Fitting a nanobody to a Burkholderia DUF6566 protein

The surface this nanobody covers is a patch of beta strands and adjoining loops on a DUF6566 family protein from Burkholderia gladioli. A methionine, a leucine and a phenylalanine lie there among polar and charged neighbors. The structures and binding effects described here, however plausible, are computed rather than measured.

The target, possibly one domain of the full protein: MTMSLKTHVDEFEGCEITVKLTQFSHGGKWTVEVAVSQGERRFPPFVDRDHSYATEDEARNAGVQIGRNLIRGINGK

The starting nanobody: QVQLQESGGGLVQAGGSLRLSCAASGSISRFEVVGWYRQAPGKEREFVAGILSSGRTDYADSVKGRFTISRDNDTVYLQMNSLKPEDTAVYYCAAERWDGVRSGNPTLYWGQGTQVTVSS

Predicted complex (target, then binder):
């Protein structure tokens, strides 16, 4: 296996978090892109340009946390 | 069927440059991930450079500072500068996307490869 592309979906405070996980090579690091939606509203995706993660689990957890923080910002509290 | 087509390979002197292109039937913009991989005789295929639909890039350590990956809607490019004999390989374009439901398994596509030969 060379590259991998995966999606994880989470729900938080009435919003949907989509975490896109990408690995360019087997055994390589994972990168994360996070998108938030609320019903049919779509928000600009967050691309983490500065971090890579050693495991899929670490990347997924980081992506979920990023998404939850974005939702807190959207909801004002 | 999606087909990826590499071009731009050839013979070049050490220290020279080449620019590889990867085009898809339809458009390369349909892919979430596009990467360049290479395989020298008797070696395993290895990652060279990759670009996400977001524009984020990554490189193998052996090519950082010499190779640059970029894209437009139609084509992904690999600019190869300061080429060395150890860069000699068949270079493959690979791209991945969901063809159906995003919760399903994405599909990985490969080109047929283009030969790069760097003479000393």
């Amino acid at each position: 296996m060379t590259m991998s592309l995966k999606t994880h979906v989470d729900e938080f405070e009435g919003c949907e978090i989509t975490v896109k996980l990408t690995q360019f090579s087997h055994g390589g690091k994972w990168t994360v892109e996070v998108a938030v939606s609320q019903g049919e509203r779509r928000f600009p995706p967050f691309v983490d340009r500065d971090h890579s993660y050693a495991t899929e689990d670490e990347a997924r957890n980081a992506g979920v946390q990023i998404g939850r923080n974005l939702i807190r910002g959207i909801n004002g509290k | 069927q999606v087909q990826l087509q590499e071009s731009g390979g050839g013979l070049v002197q050490a220290g020279g440059s080449l620019r590889l292109s990867c085009a898809a039937s339809g458009s390369i913009s349909r892919f979430e991930v596009v990467g360049w991989y290479r395989q020298a005789p008797g070696k395993e295929r290895e990652f060279v450079a990759g670009i996400l639909s977001s524009g984020r890039t990554d490189y193998a350590d052996s090519v950082k500072g010499r190779f640059t990956i970029s894209r437009d809607n139609d084509t992904v490019y690999l600019q190869m500068n300061s080429l060395k004999p150890e860069d000699t390989a068949v270079y493959y374009c690979a791209a991945e996307r969901w063809d159906g439901v995003r919760s399903g398994n994405p599909t990985l596509y490969w080109g047929q490869g283009t030969q790069v030969t760097v003479s000393s």

Numbering runs sequentially along each chain, with no antibody scheme. Initially, binder V33 and E96 lie against target M3 and L5, binder Y37, F47 and L52 gather around target F24, and binder E32 pairs with target K20. Each candidate alters the parent sequence, meaning the best binder design so far.

The first candidate changes G to P at position 50 and A to N at position 94. With these, the binder is expected to bind far less tightly. In the parent, G50 in CDR2 grazes target F24 and A94 in CDR3 grazes target M3, but the variant has no reliable pose. Proline may distort the backbone, or asparagine may crowd its surroundings.

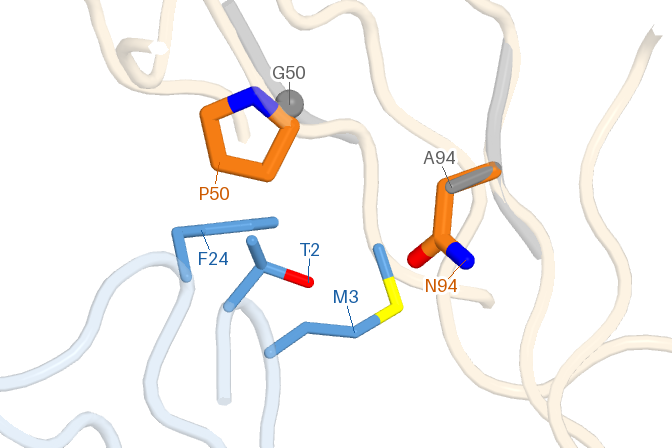
G to P at position 50 and A to N at position 94, laid onto the parent's pose near target T2, M3 and F24, with old side chains gray, new ones orange and target residues blue. Only one of the repeated predictions is pictured each time, with dashes for its possible hydrogen bonds; a bond that most other predictions lack is treated as absent in the text.

Once G is changed to E at position 35, the predicted interaction is severely undermined. This CDR1 glycine sits just within reach of target M3, and with glutamate the binder cannot be placed with confidence. A charged side chain probably finds neither room nor a partner beside the methionine.

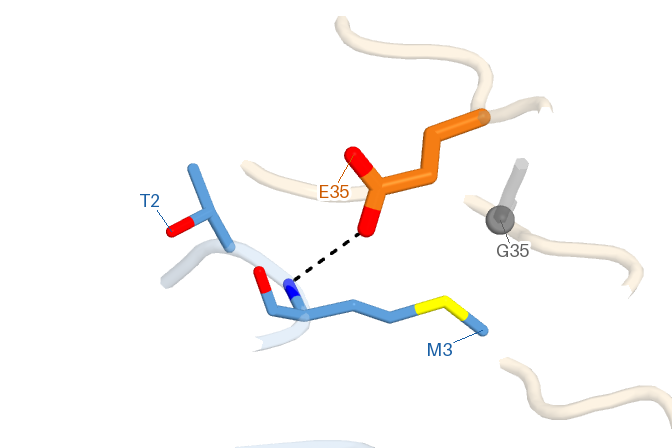
G to E at position 35, with target T2 and M3.

Next come I to K at position 51 and A to V at position 95. The modelled interaction suffers. The original residues only brush target F24 and M3, respectively, and the variant's pose is uncertain. Lysine could disturb the nanobody's own packing, though either change may be responsible.

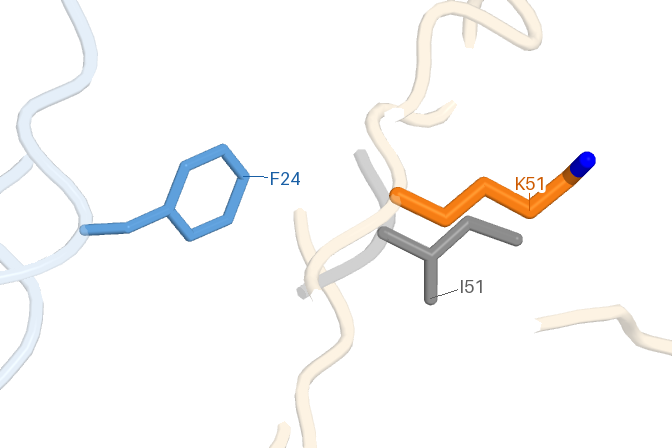
I to K at position 51, with target F24.

With V to I at position 34 and R to L at position 56, the binder is expected to bind more tightly. Position 34 skims target M3 and F24 both before and after. In CDR2, R56 lies against target T31 and R49 and hydrogen bonds to target S52 and the backbone of D48 and H51. Leucine trades this for packing against target V47 and R49. Removing a positive charge beside a target arginine plausibly helps, although neither change is tested alone. Both enter the parent sequence.

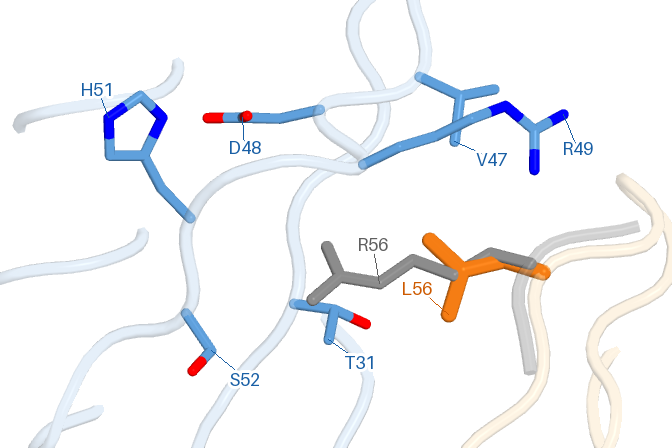
R to L at position 56, with target T31, V47, D48, R49, H51 and S52.

Once I is changed to V at position 51, the predicted interaction stays about as it is in the parent. Both hydrophobic residues make only glancing contact with target F24, so isoleucine's extra carbon seems to matter little. The parent keeps I51.

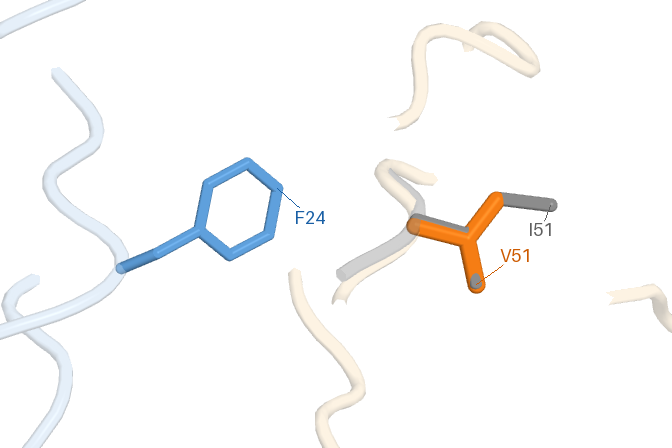
I to V at position 51, beside target F24.

For the candidate with V to M at position 33, the modelled interaction benefits. Valine in this CDR1 position already touches target M3, L5, T22 and F24. Methionine keeps those and reaches S4 and Q23, suggesting that a longer, flexible hydrophobic chain fills the space better. Elsewhere, binder D58 gains a salt bridge to target K29, and binder R102 gains a backbone hydrogen bond to target T7 and contact with V9, while binder S53 loses its hydrogen bond to target K20. M33 is carried forward.

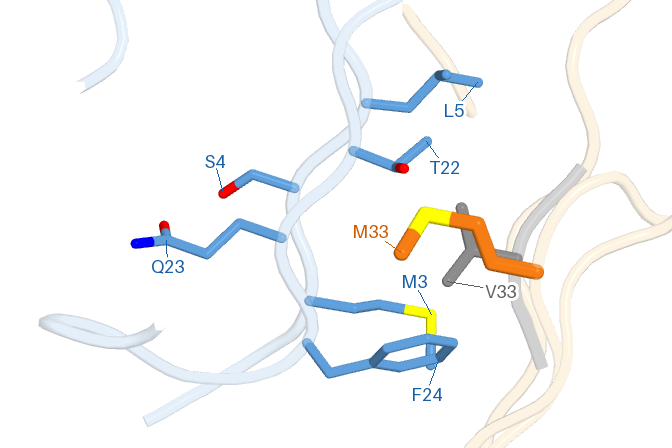
V to M at position 33, with target M3, S4, L5, T22, Q23 and F24.

With L to A at position 52 and R to Y at position 102, the binder is expected to bind less tightly. L52 rests on target T22 and F24, whereas alanine scarcely reaches F24. In CDR3, R102 has its bond to target T7, contact with V9 and a salt bridge to E16, whereas tyrosine merely grazes T7. Either loss could explain the result.

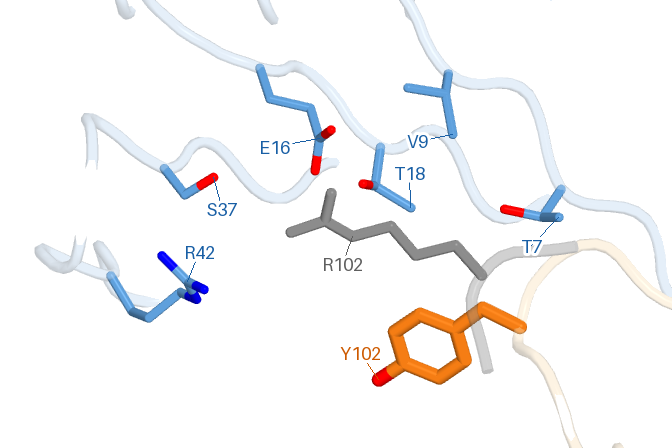
R to Y at position 102, with target T7, V9, E16, T18, S37 and R42.

Once A is changed to L at position 95, the predicted interaction is undermined. Leucine touches target M3 as faintly as alanine does, and binder R102 loses its backbone hydrogen bond to target T7. The change may shift CDR3, but the local contacts offer no clear cause.

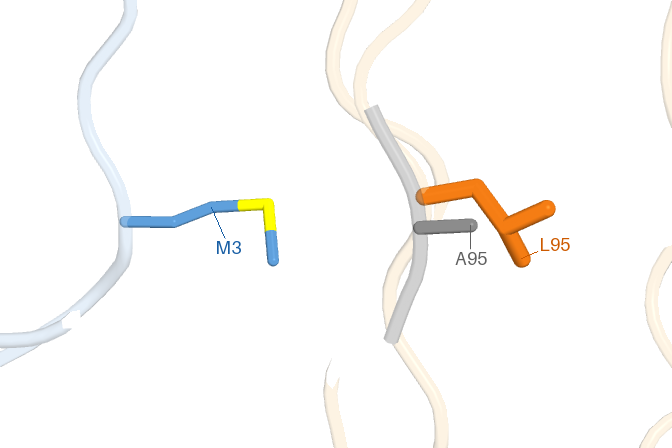
A to L at position 95, beside target M3.

The candidate with L to D at position 52 sees its modelled interaction suffer badly. Leucine covers target T22 and F24, and no dependable pose emerges with aspartate. A likely reason is the cost of stripping water from a carboxylate to set it against an aromatic ring.

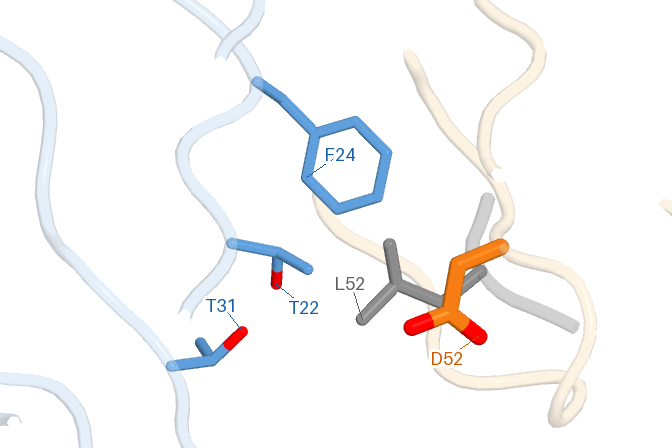
L to D at position 52, with target T22, F24 and T31.

With G to M at position 50 and A to W at position 94, the binder is expected to bind far less tightly. Tiny residues bordering target F24 and M3 become bulky ones, and the binder's placement becomes uncertain. Hydrophobic chemistry would seem to suit those neighbors, so the trouble may be space at one or both positions.

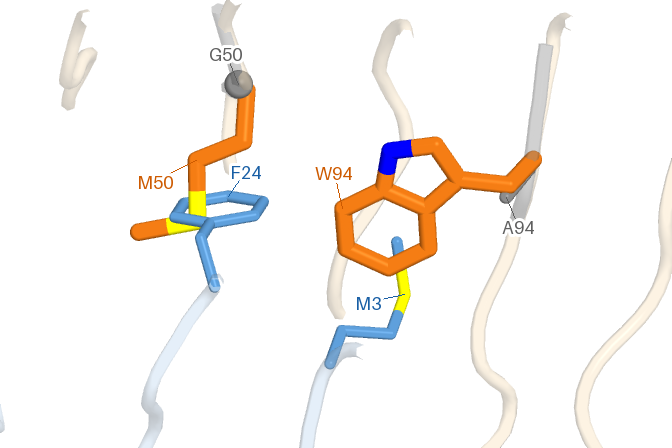
G to M at position 50 and A to W at position 94, laid onto the parent's pose near target M3 and F24.

Once G is changed to T at position 50, on its own, the predicted interaction is severely undermined. Even this modest side chain next to target F24 leaves no trustworthy pose. Consistent with the proline and methionine candidates, it suggests that glycine leaves room the target's ring needs.

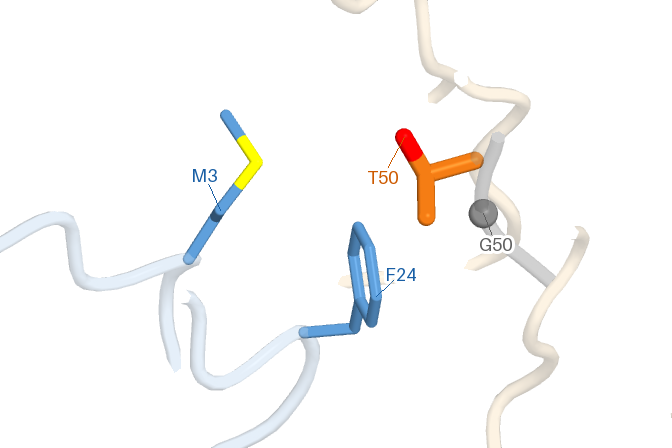
G to T at position 50, with target M3 and F24.

For E to D at position 32, the modelled interaction is essentially unaffected. The shorter acid keeps the salt bridge to target K20 and the contact with L5, so either length appears to serve. Binder W98 loses contact with target K20, and binder R102 its bond to target T7, at no evident cost. The parent retains E32.

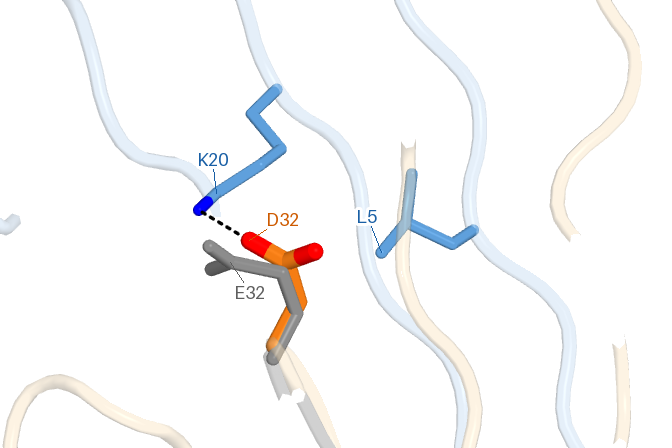
E to D at position 32, with target L5 and K20.

With A to E at position 95, the binder is expected to bind about as tightly as the parent. Glutamate still only brushes target M3. Binder M33 slips off target S4, and binder W98 and R102 lose their packing and hydrogen bond, respectively, with target T7. These contacts do not explain why glutamate is tolerated where leucine is not, and neither does size. A95 stays.

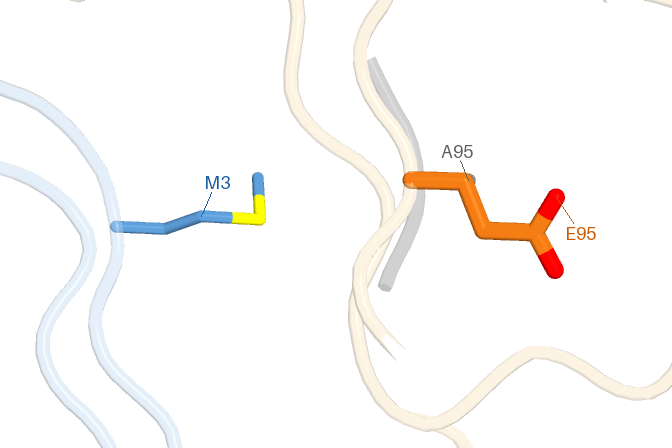
A to E at position 95, beside target M3.

Once the changes S to N at position 54 and L to F at position 56 are made, the predicted interaction is undermined. Asparagine keeps serine's contact with target V47 and backbone hydrogen bond to R49, and adds a hydrogen bond to target E33. Phenylalanine, however, lies on target T31 instead of R49, and binder D58 loses its salt bridge to target K29. That rearrangement may outweigh the new bond, though the two changes cannot be separated.

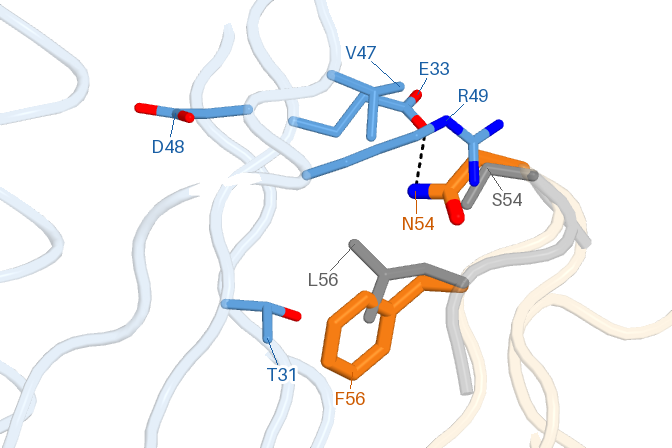
S to N at position 54 and L to F at position 56, with target T31, E33, V47, D48 and R49.

In the candidate pairing L to N at position 52 with S to D at position 103, the modelled interaction suffers. Asparagine only skims target T22, F24 and T31, and position 103 has no lasting target contact in either form. Binder S53 and S54 gain hydrogen bonds to target K20 and E33, while binder W98 and R102 lose contacts. Looser packing at position 52 is the likelier cause, but it is not isolated here.

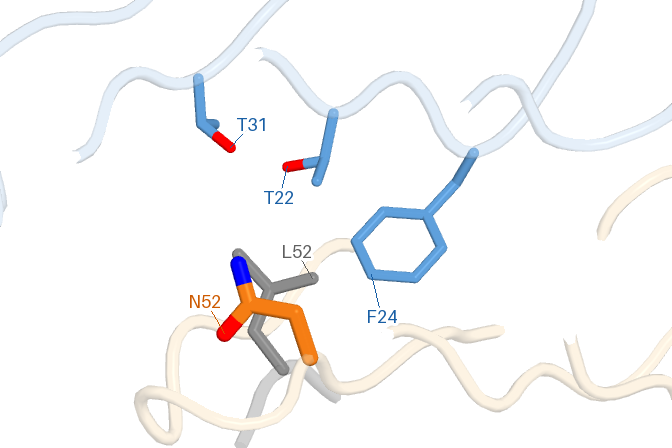
L to N at position 52, with target T22, F24 and T31.

With G to F at position 35, the binder is expected to bind far less tightly. The parent's glycine lightly touches target M3 and F24, and the variant finds no convincing pose. Since an acid and an aromatic both fare badly here, lack of room is the simplest inference.

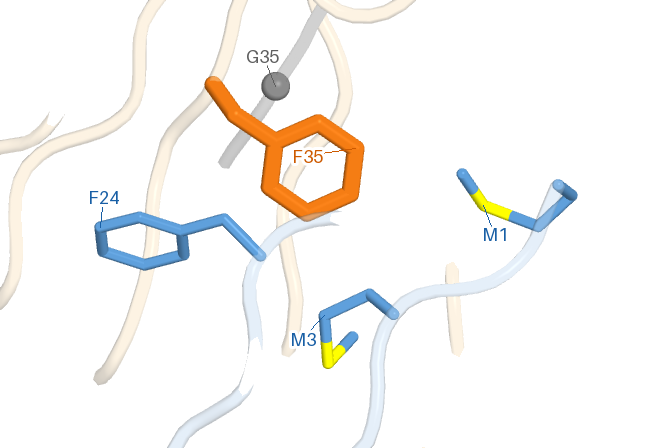
G to F at position 35, with target M1, M3 and F24.

Once L is changed to M at position 52, the predicted interaction is weakened. Methionine still lies against target T22 and F24, though binder W98 loses contact with target K20 and binder R102 its bond to target T7. The same losses are harmless in the D32 candidate, so leucine's branched shape may simply fit better.

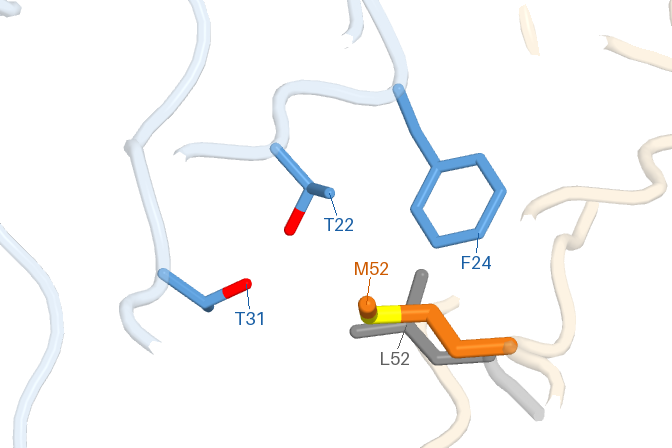
L to M at position 52, with target T22, F24 and T31.

For the candidate with E to L at position 96, the modelled interaction benefits. Both CDR3 side chains rest on target M3 and L5, but leucine presumably covers these hydrophobic residues without the penalty of burying a charge. The gain comes even though binder R102 lets go of target T7 and V9. L96 is kept.

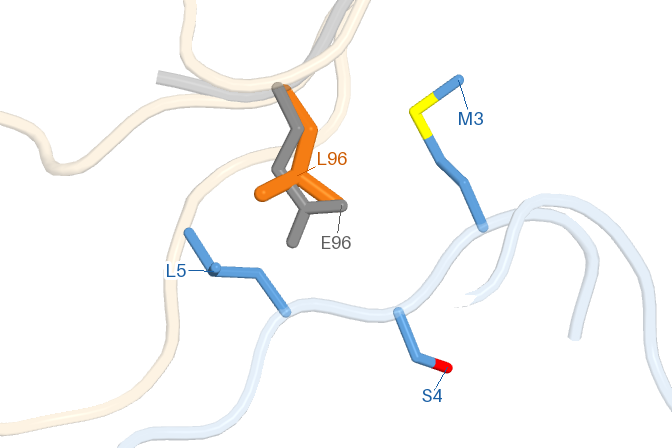
E to L at position 96, with target M3, S4 and L5.

The best design overall carries V to M at position 33, V to I at position 34, R to L at position 56 and E to L at position 96. It is predicted to bind far better than the starting nanobody, with a confidently modelled interface.

Its sequence: QVQLQESGGGLVQAGGSLRLSCAASGSISRFEMIGWYRQAPGKEREFVAGILSSGLTDYADSVKGRFTISRDNDTVYLQMNSLKPEDTAVYYCAALRWDGVRSGNPTLYWGQGTQVTVSS

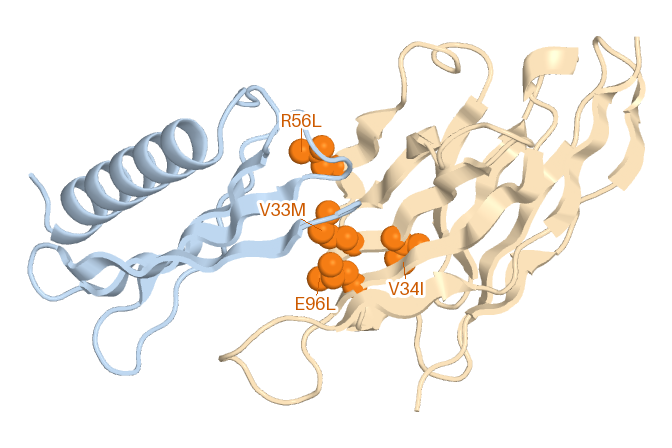
The whole final complex, with the target pale blue, the binder pale orange and side chains that differ from the start as orange spheres.

Against this target, the predictions favor a well-fitted hydrophobic cover for M3, L5 and F24. On the binder, that means flexible methionine at position 33 and leucine at positions 52 and 96. Binder Y37, F47, W98, P106, L108 and W110 add surrounding contacts, though none is varied here. Leucine at position 56, favored together with isoleucine at 34, extends the cover to target V47 and R49. Binder acids at positions 32 and 58 meet target K20 and K29, and either E or D serves at 32.

The predictions also favor keeping glycine at binder positions 35 and 50, where space appears tight. Alanine is the cautious choice at 94, which is only changed alongside 50. They argue against leucine at 95, against shrinking position 52 or making it polar, and against charge pressed onto the hydrophobic patch. Extra hydrogen bonds nearby do not rescue the candidates that gain them, so the fit of that patch comes first.